Nanobody variants against the chromophore lyase CpcS/CpeS

The site studied here on CpcS/CpeS, a chromophore lyase from Cyanophyceae, mixes nonpolar side chains with arginines and glutamates along its strands and loops. A binder must cover the nonpolar surface without leaving charged groups stripped of water and unpaired. All structures and binding effects below are computed estimates that only experiments could confirm.

Target sequence: MSDTPAFPPEEIGAFLRFCAGEWMSLRSEFALGEAEAAGHEAGEGDEWHSSERGELVVTFLEPAAGHGPGGLRVGPRNSPQRELHFSSDGRFSSGAAGTPAEATLLEGEWELWPDGSLELRLQQEGREVRERIWFTKPNLRLRSTVERQGDGSPERASFSSEIRRVSRPAAGS

Starting nanobody (VHH): QLQLVESGGGLVQAGGSMRLSCAASRNIAFFFMGWHRQAPGKQRELVAKIASGGTNYADSVKGRFTISRDNTKNTVYLQMNSLKVEDTAVYYCAAQSILGDGFYWGQGTQVTVSS

The predicted pose of the binder on its target:
């Protein structure tokens, strides 16, 4: 039997497994705060907007004892990685990969919406970040983030489009 | 894009102290912030990291180095005390997104500890 994952993923564990791969990423960032936008009307690199190419390696982490959704290890190949660990109760933790249980772990909430998107939410120091992740095709992933200040106003946003790297023998397919 | 600019490096005698600063181009609440160093001929290694949940240090610097941050200035500091010649390295500020995929390096600042 061929081991082809079902698409679209319909539950959190399947969604996380589908995230695994090597991705060619193009990310755009936008400054939304009034002070930053007002002070940088024109200039090199469009201070309110920037774009960046990169490569992202995502590894699925099996759940402990086979229970729960599992996790992800994420990062560029030659940089320190981070890990996300998901719980069935709608919570996740974020920390550096390979670090012993240290006080730097942070926690947030996840939700898999009926439209097939995964939302991650995290609050720190009165601020909030939300990330949405979804697939438009099996090998095309989109991600967005919005950071909000303590008063709820948006401060920064990003958008990434990511294409799964296909192995060299499969590049001709 | 997050930009990180280190400052405060230079020459110091063994047993001395030095404070490094890392100014971030925007708010750092959603980053694990850290310092790494690279001595000549060696690989870059973690020195210290900080997030709202706490701090972590490499064994070689525990008790001598202190990482801290000032969110009102978007700045992270590394206070280095009881410096040893072995601490000679280029020190890099690093920021790793708590959520998302960003990882950012500063340009580095040289610290040279003379005997």
């Amino acid at each position: 039997m061929s081991d082809t994952p079902a698409f679209p993923p319909e539950e959190i564990g399947a969604f996380l497994r589908f995230c695994a791969g090597e991705w060619m990423s193009l990310r755009s960032e936008f400054a939304l705060g009034e002070a930053e936008a007002a002070g940088h009307e024109a200039g090199e690199g469009d201070e309110w907007h920037s774009s960046e190419r990169g490569e992202l390696v995502v590894t699925f982490l099996e759940p402990a004892a086979g229970h729960g959704p599992g996790g992800l290890r994420v990062g560029p190949r030659n940089s320190p990685q981070r890990e996300l660990h998901f719980s069935s109760d709608g919570r996740f933790s974020s920390g550096a990969a390979g670090t012993p249980a240290e006080a730097t772990l942070l926690e947030g909430e996840w939700e898999l919406w009926p439209d097939g998107s995964l939302e991650l939410r995290l609050q720190q120091e009165g601020r909030e970040v939300r990330e949405r992740i979804w697939f438009t095709k099996p090998n095309l992933r989109l991600r967005s983030t919005v950071e909000r200040q303590g008063d709820g106003s948006p401060e920064r946003a990003s958008f990434s489009s990511e294409i799964r790297r296909v192995s060299r023998p499969a590049a001709g397919s | 894009q997050l930009q990180l600019v280190e400052s405060g490096g230079g020459l110091v005698q063994a047993g001395g102290s030095m404070r490094l600063s890392c100014a971030a181009s925007r708010n750092i609440a959603f980053f694990f912030m850290g310092w790494h160093r690279q001595a000549p001929g060696k690989q870059r290694e973690l020195v210290a990291k900080i997030a709202s949940g706490g701090t972590n240090y490499a064994d070689s610097v525990k008790g001598r180095f202190t990482i801290s941050r000032d969110n009102t200035k978007n700045t992270v500091y590394l206070q280095m005390n009881s410096l040893k010649v072995e601490d000679t390295a280029v020190y890099y500020c690093a920021a790793q997104s708590i959520l998302g995929d960003g990882f950012y390096w500063g340009q580095g600042t040289q610290v040279t500890v003379s005997s």

Numbering is sequential along each chain and follows no antibody scheme. Each design is compared with its parent, the best sequence so far.

1. D101W ranks about the same as the starting nanobody, which stays the parent. In CDR3, Asp101 forms salt bridges with target Arg27 and Arg143 and rests against Leu56. Tryptophan keeps only the Leu56 contact, while binder Phe32 and Trp105 reach target Arg82 and Pro80, respectively. New packing may offset the lost charge pairs, or those pairs may be worth little after the cost of shedding water.

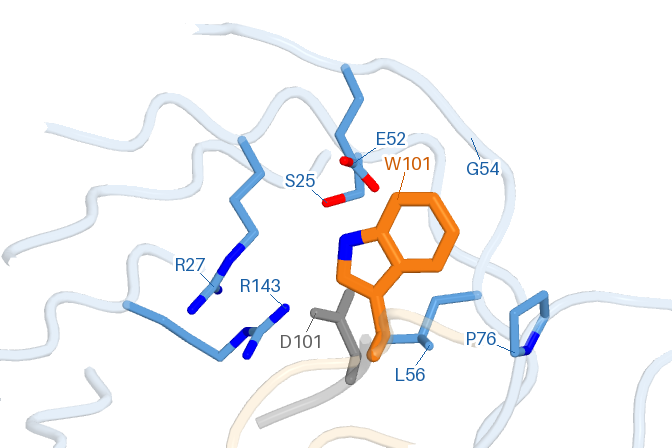
D101W, with the old side chain in gray, the new one in orange, and target residues including Arg27, Leu56 and Arg143 in blue. Throughout, dashed lines are the polar contacts of just the one model drawn; the discussion ignores those that don't recur across predictions.

2. With A29V/A51S, computed binding goes up, and this design becomes the parent. In CDR1, Ala29 only grazes the target, whereas valine settles against its Gln124 and Arg127. In CDR2, Ser51 gives up most of alanine's contact with target Leu106. Fuller packing by valine is a plausible source of the gain, but neither mutation is tested alone.

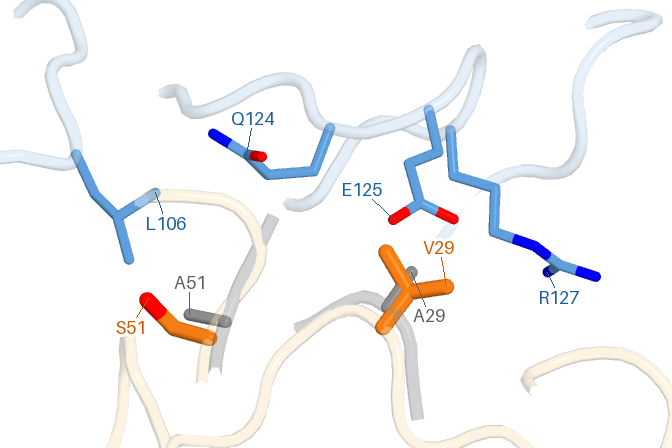
A29V/A51S beside target Leu106, Gln124, Glu125 and Arg127.

3. S52L/F103R ranks far worse and is dropped. Leucine in CDR2 still touches target Gln124 but cannot make serine's hydrogen bond to it. In CDR3, Phe103 lies across target Pro76, Ser79 and Pro80, of which arginine retains only Pro80. Aromatic rings fit well against proline, so the lost packing, the lost hydrogen bond or both could be responsible.

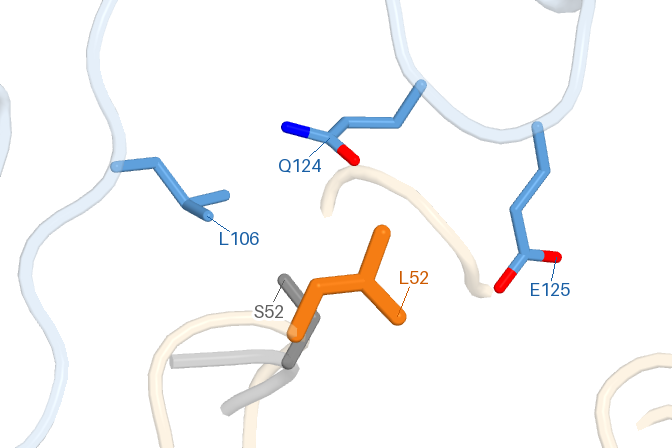
S52L with target Leu106, Gln124 and Glu125.

4. F30V/I98M is predicted to weaken binding, so the parent stands. Phe30 in CDR1 spreads over target Leu122, Gln124, Arg127, Glu128, Val129 and Glu147, while the smaller valine reaches just Val129 and Glu147. Met98 in CDR3 keeps isoleucine's contacts and extends to target Leu122 and Gln124. That added reach probably fails to replace the broad face of the ring, though the two effects cannot be separated.

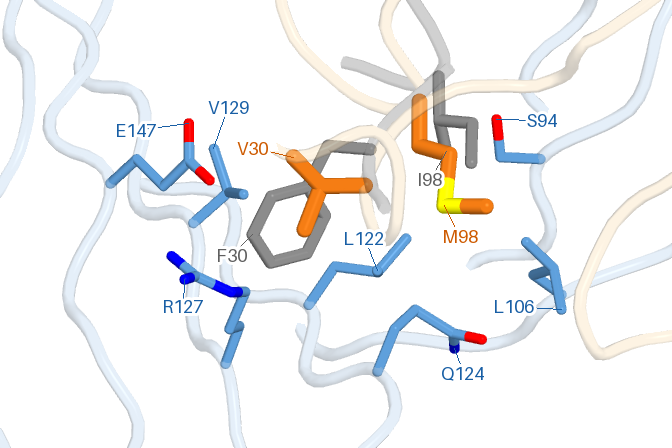
F30V/I98M among target residues including Leu106, Leu122, Gln124 and Val129.

5. K49R/D101I leaves computed binding essentially unchanged and is not kept. Arg49 in CDR2 touches target Ala96, as lysine does. Ile101 forfeits the salt bridges but lies against target Arg27, Leu56 and Arg143. Arginine offers a hydrocarbon stem as well as a charge, which may explain why a nonpolar residue is again tolerated here.

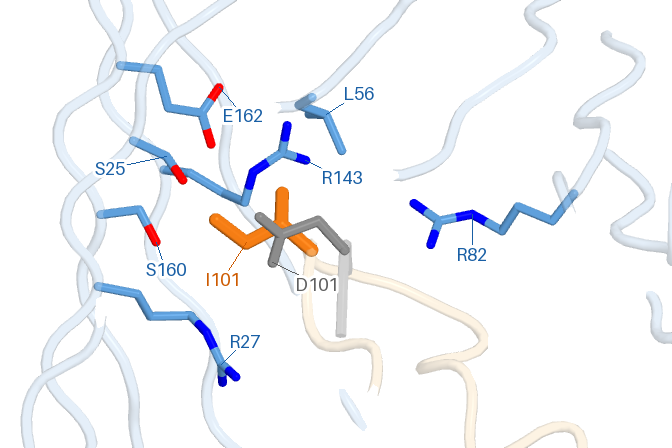
D101I near target Arg27, Leu56, Arg143 and Glu162.

6. N56D/S97N outperforms the parent in silico and replaces it. Asn56 in CDR2 has little contact, and aspartate sits near target Glu102, normally an unfavorable pairing. However, binder Lys49 leaves target Ala96 to form a salt bridge with that glutamate. In CDR3, Asn97 loses serine's backbone hydrogen bond to target Arg82, while binder Phe32 gains contact with target Arg82 and Thr104. The mutated residues' own contacts do not explain the gain, which may come from these neighboring adjustments.

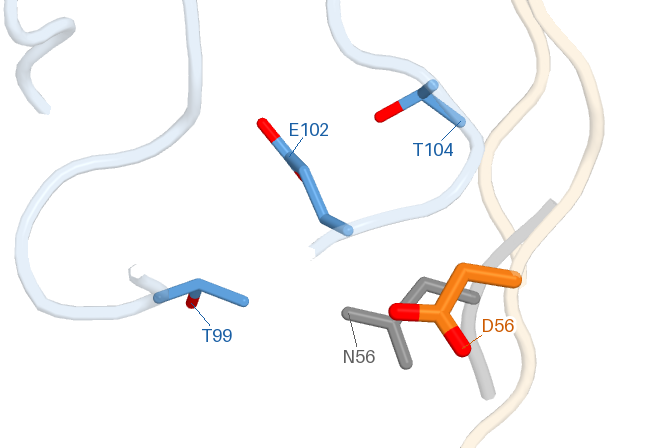
N56D alongside target Thr99, Glu102 and Thr104.

7. Computed binding goes down sharply with G53E/D56I, and both mutations are discarded. Each adds packing from CDR2, Glu53 against target Leu105 and Leu106, and Ile56 against target Thr104. Yet the salt bridge between binder Lys49 and target Glu102 disappears. That loss may contribute, as may replacing a flexible glycine with a charge beside leucines. Added contact need not be favorable contact.

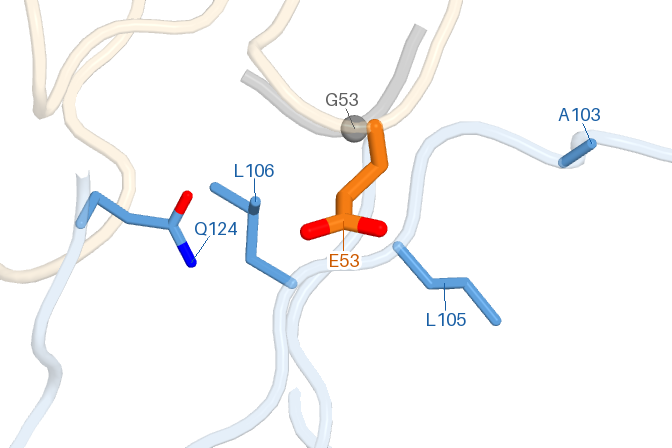
G53E with target Ala103, Leu105, Leu106 and Gln124.

8. F30R/G100F underperforms by a wide margin in silico, leaving the parent in place. Arg30 forms a salt bridge with target Glu147, but surrenders much of the ring's packing and approaches the positive charge of target Arg27. Where Gly100 in CDR3 only skims the surface, phenylalanine reaches target residues including Leu72, Val74, Leu84 and Ile133, and neighboring Asp101 loses its packing. Either mutation could be costly, despite the new nonpolar contacts.

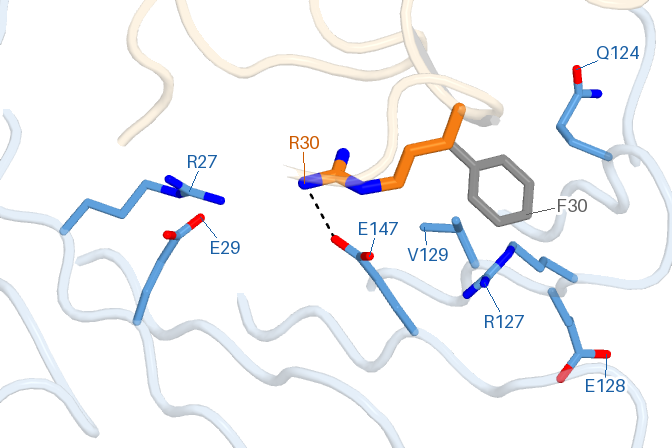
F30R amid target residues including Arg27, Arg127, Val129 and Glu147.

9. V29Y ranks level with the parent, so valine stays. Tyrosine holds the contacts with target Glu125 and Arg127 but not Gln124, and binder Arg26 loses its salt bridge to target Glu29. Position 29 appears to have room for a large ring without profiting from it.

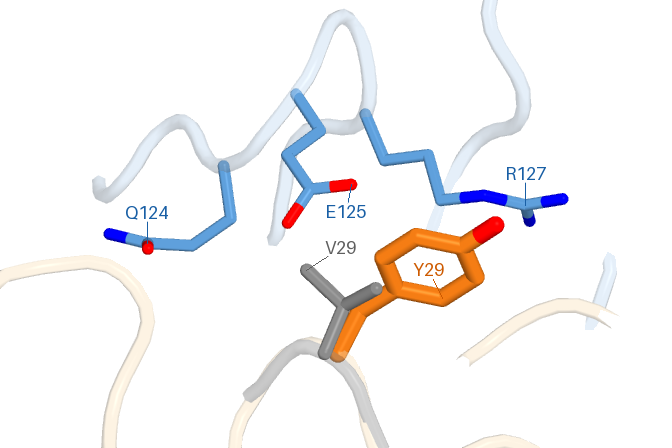
V29Y next to target Gln124, Glu125 and Arg127.

10. G100S ranks worse and is set aside. In place of glycine's glancing contacts, serine makes a hydrogen bond to target Arg27 and a backbone hydrogen bond to target Arg82. These gains do not account for the decline. One possibility is that the CDR3 loop favors a backbone shape that glycine adopts more easily than other residues.

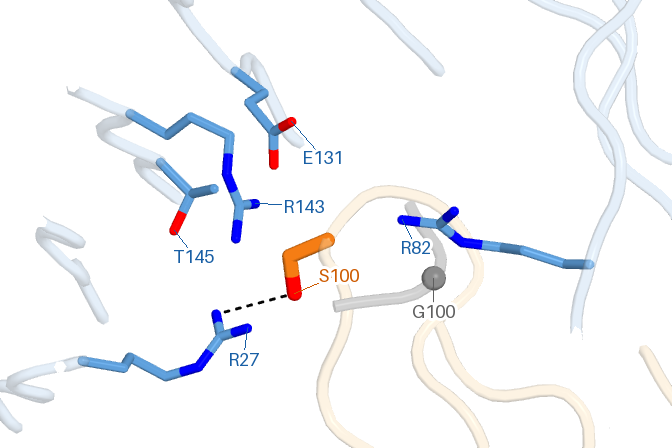
G100S, with the old binder superimposed on the new pose, near target Arg27, Arg82 and Glu131.

11. G100A is predicted to weaken binding too, and glycine is retained. Alanine gains a backbone hydrogen bond to target Arg82, while binder Phe32 loses contact with target Arg82 and Thr104. Since even a methyl group is unfavorable, a constraint on loop shape or fit seems likelier than a problem with polarity. That reading also fits the serine and phenylalanine designs.

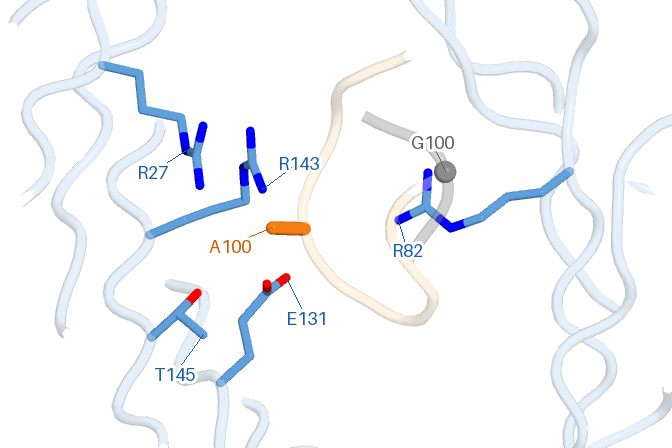
G100A, with the old binder overlaid on the new pose, beside target Arg82, Glu131 and Arg143.

12. F103Y makes no appreciable difference to computed binding and is not carried forward. The ring stays against target Ser79 and Pro80, although contact with Pro76 lapses, as does the hydrogen bond from binder Ser52 to target Gln124. Either aromatic residue seems to suit this target loop, with no evident benefit from the hydroxyl.

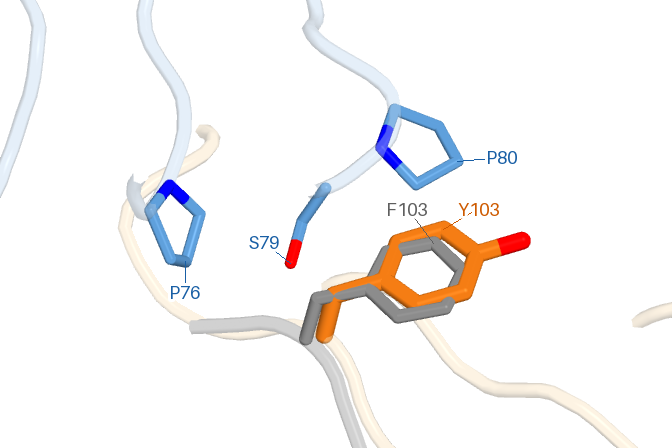
F103Y with target Pro76, Ser79 and Pro80.

13. Y104H performs much like the parent in silico, and tyrosine is kept. Tyr104, at the end of CDR3, hydrogen-bonds to target Glu52, whereas histidine finds no lasting partner. The bond apparently contributes little, as is common when water can satisfy the same groups.

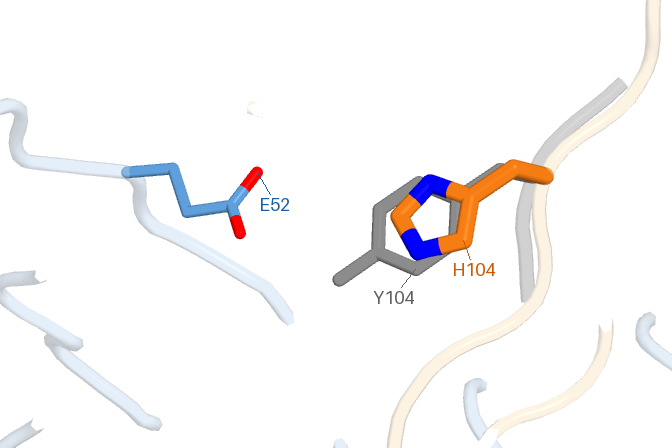
Y104H and target Glu52.

14. I98W is predicted to strengthen binding and gives the new parent. Isoleucine touches target Leu106 and Leu122. Tryptophan leaves Leu106 and spans target Phe92, Leu120, Leu122, Val129 and Glu131, preserving the backbone hydrogen bond to Ser94. As a lone mutation it earns the credit, probably because its large ring covers this mostly nonpolar patch more fully. The gain comes even though binder Leu99 loses target Phe92 and some polar contacts break elsewhere.

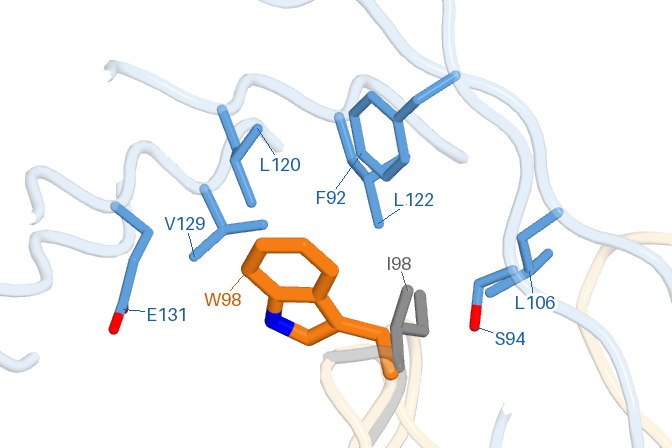
I98W among target residues including Phe92, Leu120, Leu122 and Val129.

15. G54Y/D101E ranks far worse, so the parent is unchanged. Tyr54 replaces a lightly contacting CDR2 glycine and leans on target Ala103 and Leu105. Glu101 keeps the salt bridges to target Arg27 and Arg143 but fits less snugly against the latter, and binder Lys49 loses its bridge to target Glu102. The earlier tolerance at position 101 casts suspicion on G54Y, though the longer acid may also fit poorly.

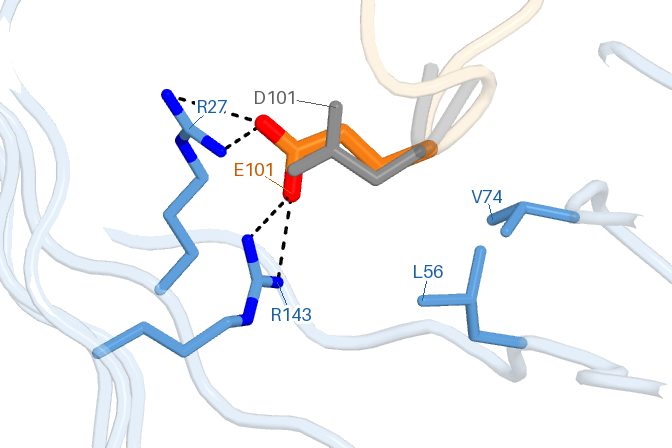
D101E with target Arg27, Leu56, Val74 and Arg143.

The best overall is design 14, which carries A29V/A51S/N56D/S97N/I98W. It ranks far better than the starting nanobody, and its interface is predicted with confidence.

Final sequence: QLQLVESGGGLVQAGGSMRLSCAASRNIVFFFMGWHRQAPGKQRELVAKISSGGTDYADSVKGRFTISRDNTKNTVYLQMNSLKVEDTAVYYCAAQNWLGDGFYWGQGTQVTVSS

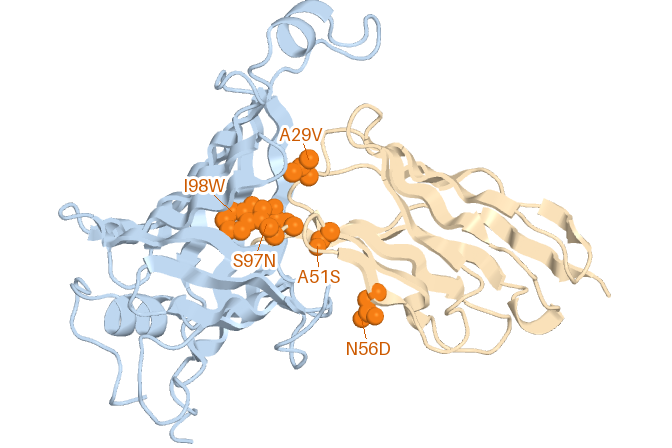
The whole final complex, with the target in pale blue, the binder in pale orange, and side chains that differ from the start as orange spheres.

Against this target, the predictions favor broad aromatic side chains over the nonpolar parts of the strands. The clearest case is binder Trp98, on target Phe92, Leu120, Leu122 and Val129. Binder Phe30 covers the adjoining surface, and phenylalanine or tyrosine at 103 suits the target loop around Pro80. Designs that remove either of those rings rank lower, although each carries a second mutation. Valine is enough at binder position 29, and position 100 is best left as glycine.

Around these residues, the favored model pairs binder Lys49 with target Glu102, and binder Ser52, Arg69 and Asn71 with target Glu125. Binder Ser51, Asp56 and Asn97 are supported only as members of paired mutations. Binder Asp101 bridges to target Arg27 and Arg143, yet nonpolar replacements rank similarly, and Tyr104 can spare its hydrogen bond. The predictions argue against adding a side chain at 100 and, less certainly, against replacing the CDR2 glycines with bulky residues, putting leucine at 52 or putting arginine at 30 or 103.